# Mutating a minibinder against a bacterial ABM domain-containing protein

Our target is a bacterial ABM domain-containing protein.

Target sequence: MFVVLYRWSLIHGAEESFVSAWQEVTKYFLDNFDSLGSRLHKGDDGIWYAYAQWKSAEQRNFAAENSPDLEDVFKQMRNATKERYSEIVLDIHSDLLKRGNLD

Starting minibinder: SQEYREAKQRAEAFIAKVHKLVLKLLKIAKKKGDKRAARRYRAVKKRLVDLYMRAAENMNLQQLYDALDFLDGLHAEHEEAYRAN

Predicted structure:
């Protein structure tokens, strides 16, 4: 299990463009690289956070390094980003989240 | 060892090459509405991702050479399929 937290501040007014591109990248990794998924969050501090899970760091690196189809989409994300902060690797110490239907 | 590191890098690179080829075939199969072919390519795609993780973490040198041989056959098969389109 490889868990990573990504963090960005976005250019004002570019939020929809960022989210659209982020969704496309995330779906591509789910469909083509068997990622374990991700959730994008708008923080109340104005920072955007994506919590992502992979089977391994090597799987994440494989996806990141071998997705030429996403070049324009990555550019769209970068163009919407004011600053991308260093990723934070997390180790799941305890997991008490509810799974499945959260209706 | 140097030999192990080189074999690992070759396997990882070859897996990435075949994975890219299979993604192209999957895209074509979806465009044609060929659901049987699409299912086959999705299965191969998932096997390649699994193989990459194993090559990165769990294989010894002989297993890496076996993977390279397997990939050579898989690549030839899918390259032929791609050219037929």
């Amino acid at each position: 299990m490889f868990v990573v937290l990504y963090r960005w501040s976005l250019i004002h007014g570019a939020e929809e463009s960022f989210v659209s591109a982020w969704q496309e990248v995330t779906k591509y990794f789910l469909d083509n690289f068997d990622s374990l998924g991700s959730r994008l969050h708008k923080g109340d501090d104005g920072i955007w956070y994506a919590y992502a899970q992979w089977k391994s760091a090597e799987q994440r690196n494989f996806a990141a390094e071998n997705s030429p189809d996403l070049e324009d989409v990555f550019k769209q994300m970068r163009n919407a980003t004011k600053e991308r902060y260093s990723e934070i690797v997390l180790d799941i110490h305890s997991d008490l989240l509810k799974r499945g239907n959260l209706d | 060892s140097q030999e192990y590191r080189e074999a690992k890098q070759r396997a990882e690179a070859f897996i990435a090459k075949v994975h890219k080829l299979v993604l192209k075939l999957l895209k074509i199969a979806k465009k044609k509405g060929d659901k049987r072919a699409a299912r086959r390519y999705r299965a191969v795609k998932k096997r390649l991702v699994d193989l990459y993780m194993r090559a990165a973490e769990n294989m010894n040198l002989q297993q890496l050479y076996d993977a390279l041989d397997f990939l050579d056959g898989l690549h030839a098969e899918h390259e032929e399929a791609y050219r037929a389109n």

The structures are all computed models, so every effect on binding is a prediction rather than a measurement.

## Trial 1: Glu57Gln

We begin with Glu57Gln, which leaves the predicted ranking about level with the starting design, our baseline. In the binder's second helix, Glu57 rests against the target's Glu58, putting like charges side by side. Glutamine keeps the packing, drops the charge and makes a hydrogen bond to Glu58. That looks like more comfortable chemistry, but it brings no clear gain here, and we keep the baseline.

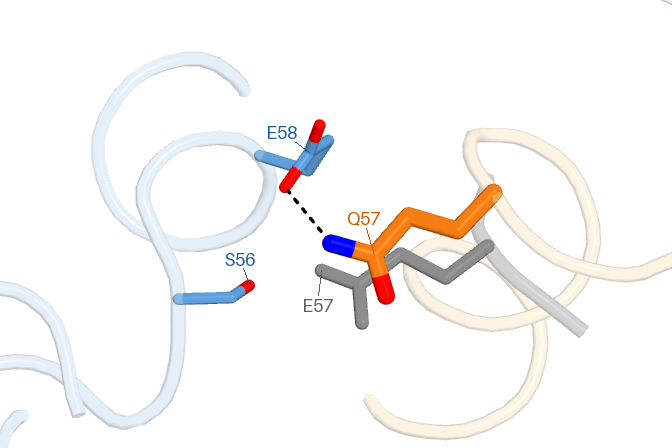
Glu57Gln near the target's Ser56 and Glu58, with the old side chain gray, the new one orange and target residues blue. Throughout, dashed lines are the polar contacts of just the one model drawn; a bond that most other predictions lack is treated as absent in the text.

## Trial 2: Met53Asp

With Met53Asp, the prediction is essentially unchanged. Met53, also in the second helix, lies against the target's Lys55 and Gln59. Aspartate gives up the Lys55 contact, still touches Gln59 and hydrogen-bonds to the target's Ser56, while binder Val49 gains a backbone hydrogen bond to Gln59. The polar gains may simply offset the lost packing. Methionine stays.

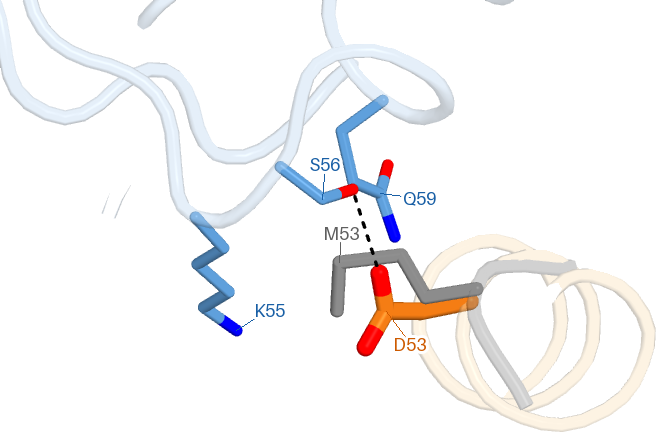
Met53Asp beside the target's Lys55, Ser56 and Gln59.

## Trial 3: His19Met

His19Met comes out behind in the prediction. From the first helix, His19 hydrogen-bonds to the backbone of the target's Asn32 and sits against Phe33 and Phe62. Methionine is hydrophobic enough for those rings, but it cannot donate that hydrogen bond. The model gives no reliable placement for this variant, so we cannot see what the new side chain does.

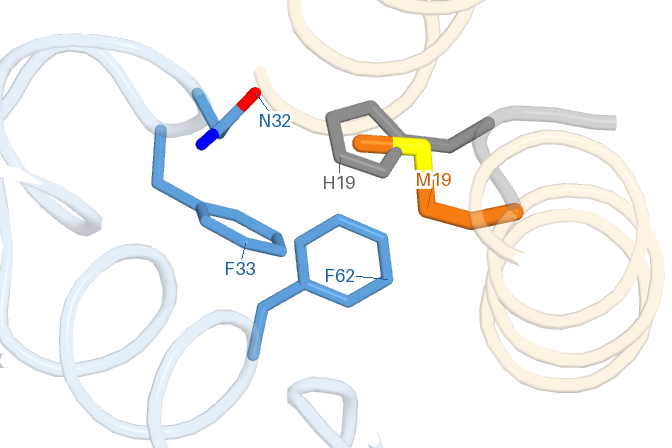
His19Met with the target's Asn32, Phe33 and Phe62.

## Trial 4: Ala16Lys/Lys46Arg/Glu57Gly

Next, Ala16Lys/Lys46Arg/Glu57Gly ranks lower than the baseline. Binder Ala16 only grazes the target's Phe62 and Asn66, Lys46 forms a salt bridge with the target's Asp34, and Glu57 lies against Glu58. Lysine could crowd the first site, arginine reshapes the charge at the second, and glycine could loosen the helix at the third. With the docking uncertain, we cannot single out a cause.

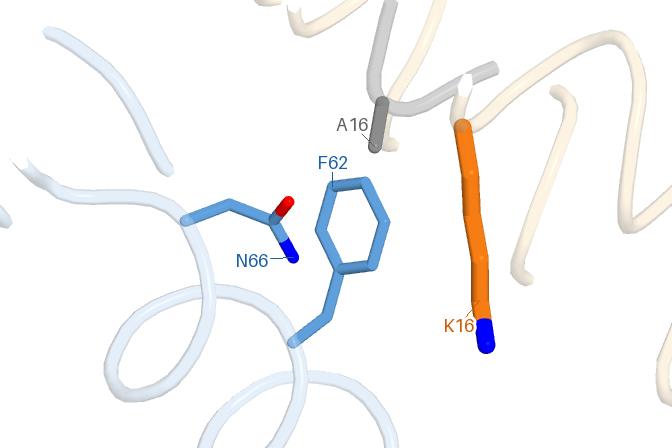
Ala16Lys near the target's Phe62 and Asn66.

## Trial 5: Lys20Val/Tyr52Met

Lys20Val/Tyr52Met ranks about even with the baseline. In the first helix, valine settles against the target's Pro68, which lysine had only brushed. In the second, methionine takes over tyrosine's contact with the target's Phe62. So a flexible hydrophobic chain can apparently cover that ring too, at least in this pairing. Neither mutation is kept.

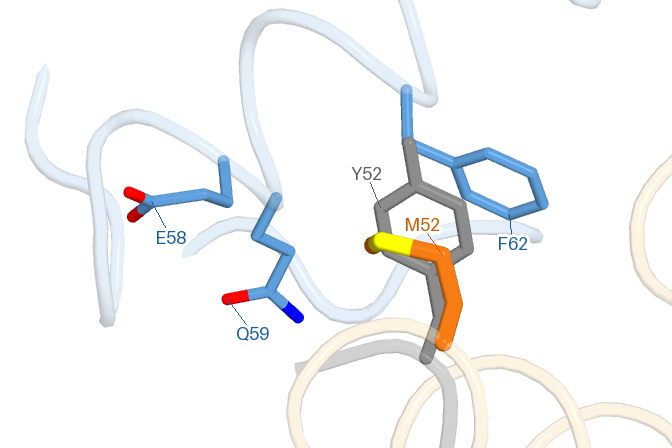
Tyr52Met beside the target's Glu58, Gln59 and Phe62.

## Trial 6: Leu23Tyr

Leu23Tyr is a poorer predicted binder. Leu23, in the first helix, nestles against the target's Asn32, and with tyrosine there the model no longer finds a dependable arrangement. We might infer that a long, rigid ring is too much for a space that suits leucine, though we have no contacts to confirm it.

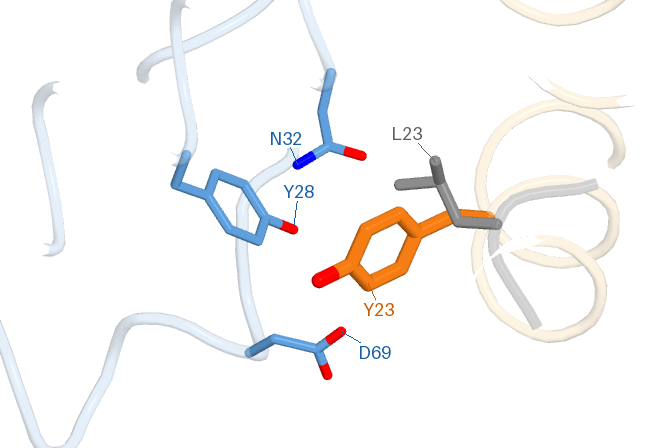
Leu23Tyr with the target's Tyr28, Asn32 and Asp69.

## Trial 7: Ala16Gly/His19Ser

The pair Ala16Gly/His19Ser also falls behind in the prediction. Both mutations trim the first helix where it faces the target's Phe62, and serine is probably too short to reproduce histidine's hydrogen bond to the Asn32 backbone. Glycine and serine are also weaker helix formers than alanine. The complex is poorly defined, so either mutation, or both, could be responsible.

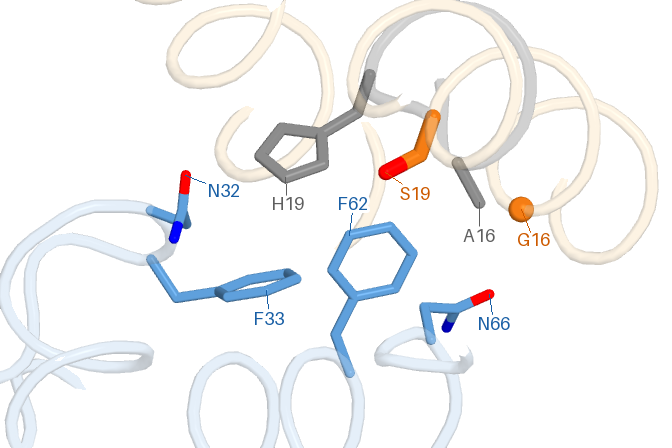
Ala16Gly/His19Ser near the target's Asn32, Phe33, Phe62 and Asn66.

## Trial 8: Met53Ile

Met53Ile comes out ahead in the prediction. Isoleucine leans on the same target residues as methionine, Lys55 and Gln59, whose side chains have hydrocarbon stems beneath their polar tips. Nearby, binder Asp50 gains a salt bridge to Lys55. Perhaps the compact, branched side chain preserves the packing while letting those charges meet. This design becomes our baseline.

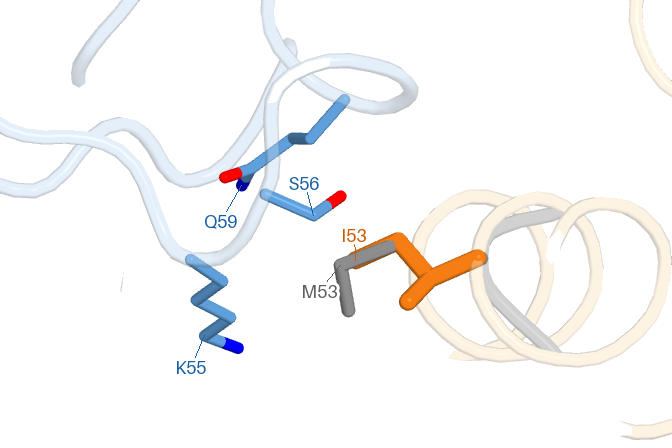
Met53Ile beside the target's Lys55, Ser56 and Gln59.

## Trial 9: His19Ser/Asp34Asn

His19Ser/Asp34Asn ranks far lower, and its position on the target is uncertain. The Asp34 mutated here is the binder's own, a loop residue with no lasting target contact. His19, by contrast, touches the target's Asn32, Phe33 and Phe62. Suspicion therefore falls on the small, polar serine, although we have not seen it alone and the loop mutation could matter indirectly.

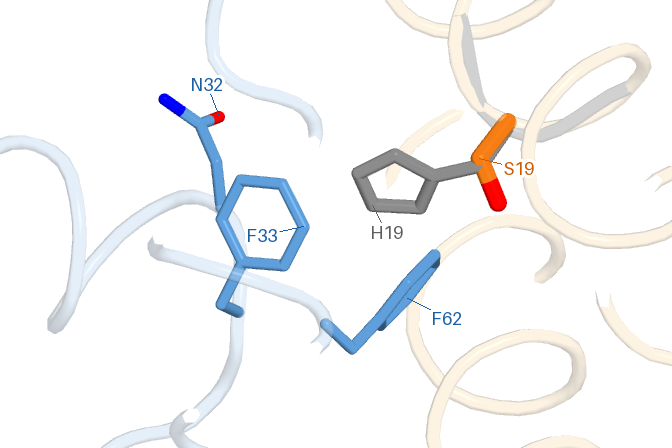
His19Ser, laid onto the earlier design's pose, with the target's Asn32, Phe33 and Phe62.

## Trial 10: Tyr82Leu

Tyr82Leu makes no real difference to the predicted ranking. This position is in the binder's third helix, and neither side chain makes sustained contact with the target, which fits the flat result. The baseline keeps its tyrosine.

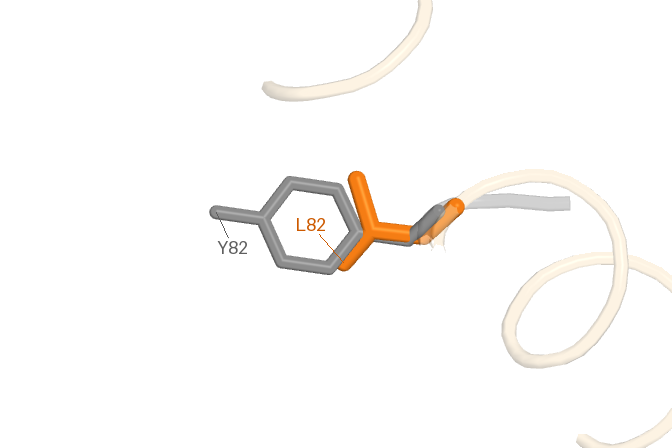
Tyr82Leu, with no target residue close enough to be drawn.

## Trial 11: Leu26Pro

Leu26Pro is a much poorer predicted binder, with no trustworthy docking. Leucine makes only glancing contact with the target's Asn32, so lost packing seems an unlikely explanation. Think instead about the backbone. Proline lacks the amide hydrogen that a helix needs, and it probably distorts the first helix right next to binder Leu23 and Lys27.

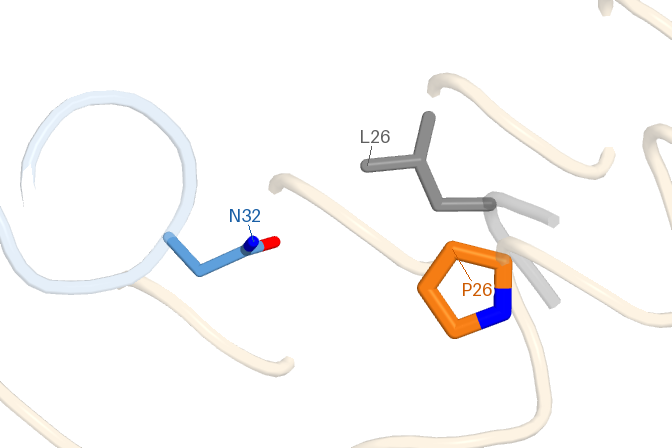
Leu26Pro near the target's Asn32.

## Trial 12: Lys20Arg/Lys45Met/Glu79Gln

Lys20Arg/Lys45Met/Glu79Gln comes out far ahead in the prediction. Lys45, in the second helix, hydrogen-bonds to the target's Asn32 and the backbone of Asp31. Methionine gives up those bonds but stays against Asn32. Position 20 loses its faint touch on the target's Pro68, and position 79, in the third helix, stays out of the interface.

Elsewhere, binder Lys27 regains the salt bridge to the target's Asp69 seen in the starting design, and Val49 now meets Gln59. One reading is that methionine avoids the cost of partly burying a charge, but these mutations arrive together and we cannot divide the credit. All three go into the baseline.

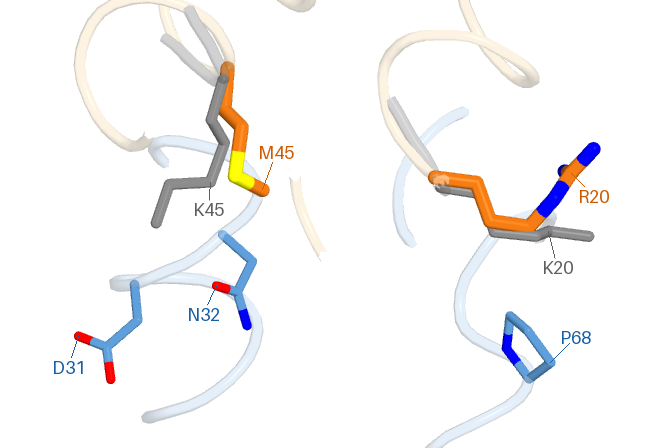
Lys45Met and Lys20Arg with the target's Asp31, Asn32 and Pro68.

## Trial 13: Leu26Val/Glu57Gln

Leu26Val/Glu57Gln ranks higher. Valine withdraws from leucine's marginal contact with the target's Asn32, while glutamine again replaces the like-charge pairing at Glu58 with a hydrogen bond. It is tempting to credit the glutamine, but remember that on its own, in the starting design, it changed little. The gain could come from valine, the combination or the new background. We carry both forward.

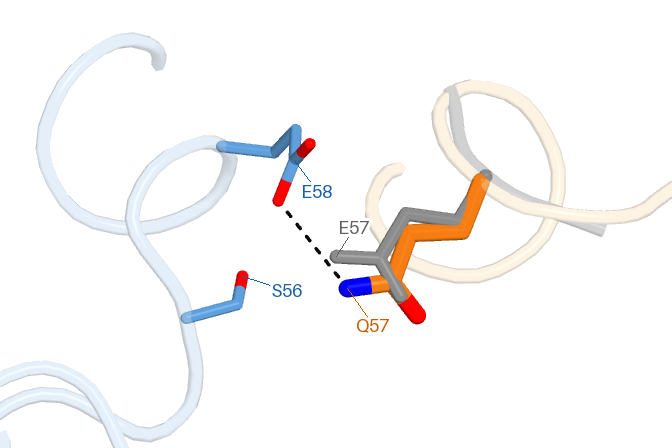
Glu57Gln beside the target's Ser56 and Glu58.

## Trial 14: His19Gln/Arg20Lys/Ile53Val

His19Gln/Arg20Lys/Ile53Val lands far behind in the prediction. Glutamine removes the ring that meets the target's Phe33 and Phe62, lysine replaces an arginine that just reaches Asn66, and valine shortens the side chain lying on Lys55 and Gln59. Each looks modest, yet together they leave the model unsure where the binder sits, and we cannot tell which matters most.

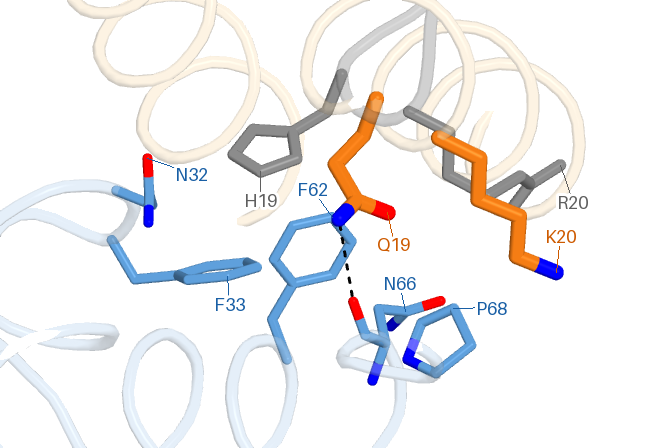
His19Gln/Arg20Lys near the target's Asn32, Phe33, Phe62, Asn66 and Pro68.

## Trial 15: His19Tyr/Ile53Tyr/Gln57Asn

His19Tyr/Ile53Tyr/Gln57Asn ranks much lower, and here we can see the binder shift. Tyr19 still meets the target's Phe33 and Phe62, but hydrogen-bonds to the backbone of Phe33 instead of Asn32. Tyr53 leaves Lys55 and Gln59 for Glu58, Phe62 and Glu65, and the shorter Asn57 loses hold of Glu58.

New links form, including a salt bridge from binder Arg42 to the target's Asp34. However, binder Lys27 loses Asp69, Met45 loses Asn32, Lys46 stops packing against Asp34, and Asp50 approaches the like-charged Glu58. The bulky rings may be forcing a less suitable fit.

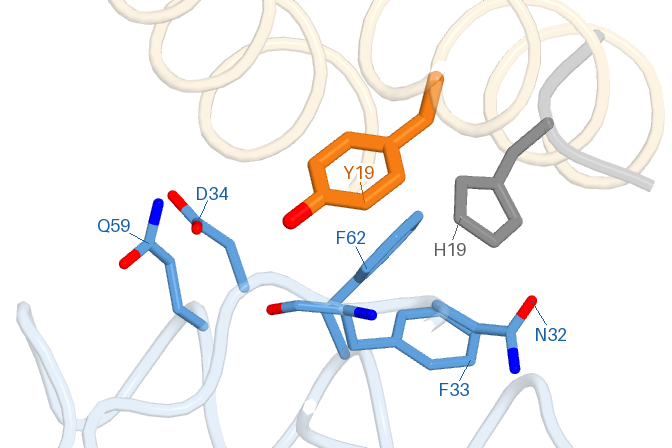
His19Tyr with the target's Asn32, Phe33, Asp34, Gln59 and Phe62.

## Trial 16: His19Met

On the current baseline, His19Met is a far poorer predicted binder. Methionine keeps the contact with the target's Phe62, but loses Phe33 and the hydrogen bond to the Asn32 backbone. Binder Leu23 and Met45 pick up Phe33, and Met45 lets go of Asn32, to which Arg42 now hydrogen-bonds. This reshuffling apparently fails to compensate, though the contacts alone do not explain so large a drop.

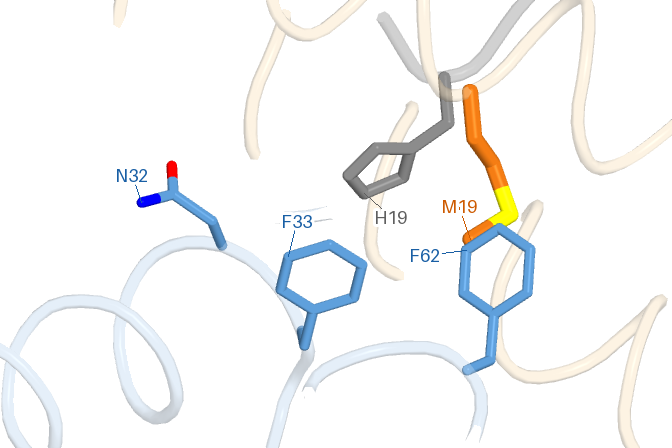
His19Met beside the target's Asn32, Phe33 and Phe62.

## Trial 17: His19Ala

His19Ala is a better predicted binder. Alanine likewise touches only the target's Phe62 and gives up the backbone hydrogen bond, so that bond is evidently dispensable. Around it, binder Ile15 gains contact with Phe62, Leu23 reaches Phe33, and Arg20 hydrogen-bonds to Asn66.

Why might alanine differ from the other replacements? A small side chain may let the helix settle closer than methionine, glutamine or tyrosine would. Serine is small too, but it is polar, less helix-friendly and was only tried alongside other mutations. Alanine joins the baseline.

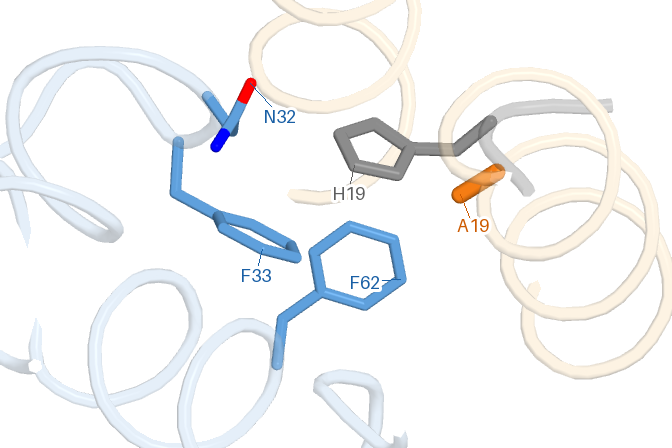
His19Ala with the target's Asn32, Phe33 and Phe62.

## Trial 18: Ile53Tyr/Ala56Tyr

Ile53Tyr/Ala56Tyr comes out behind in the prediction. Tyr53 keeps the target's Gln59 but trades Lys55 for Ser56, while Tyr56 rests on Glu58 as alanine did. Binder Gln57 loses its hydrogen bond to Glu58, and Lys46 no longer packs against the target's Asp34. The added bulk on the second helix seems to disturb its neighbors, so we keep neither tyrosine.

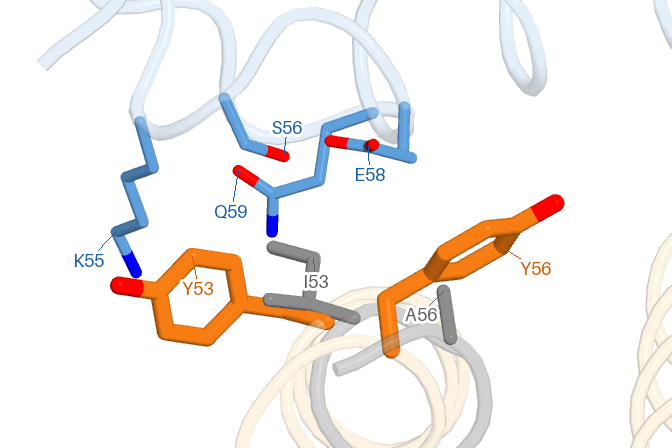
Ile53Tyr/Ala56Tyr near the target's Lys55, Ser56, Glu58 and Gln59.

## The resulting design

The best design overall is the one from trial 17, carrying His19Ala/Lys20Arg/Leu26Val/Lys45Met/Met53Ile/Glu57Gln/Glu79Gln. It ranks far higher than the start in the prediction, and its interface is modeled with confidence.

Final sequence: SQEYREAKQRAEAFIAKVARLVLKLVKIAKKKGDKRAARRYRAVMKRLVDLYIRAAQNMNLQQLYDALDFLDGLHAEHQEAYRAN

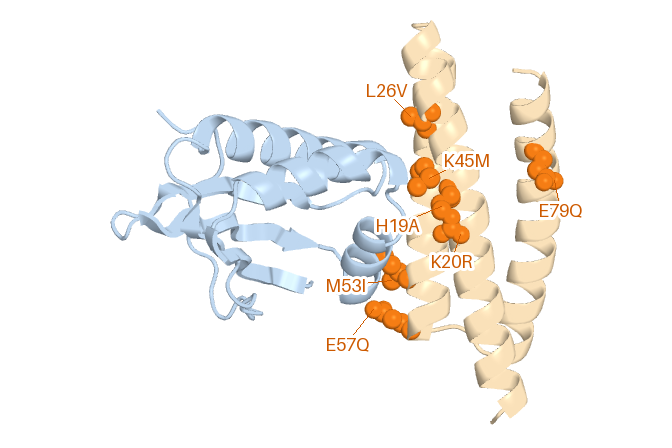
The whole final complex, with the target pale blue, the binder pale orange and the side chains that differ from the start as orange spheres.

## What this target wants from a binder

The predictions favor a hydrophobic center over the target's Phe33 and Phe62. Binder Ile15, Ala19, Val49 and Tyr52 cover Phe62, while Leu23, Met45 and Val49 cover Phe33. Position 19 does best with small, nonpolar alanine, and position 53 with compact isoleucine against the target's Lys55 and Gln59.

Around that center, the favored design matches polar partners. Binder Lys27, Arg42 and Lys46 form salt bridges with the target's Asp69, Asp31 and Asp34, respectively, and binder Asp50 pairs with Lys55. Binder Arg20 hydrogen-bonds to Asn66, and neutral Gln57 to Glu58, though few of these polar contacts are tested in isolation.

Finally, the predictions argue against proline within the first helix, methionine at 19 and tyrosine at 23. More tentatively, because these came in combinations, they disfavor glycine in the contacting helices, serine, glutamine or tyrosine at 19, and tyrosine at 53 or 56.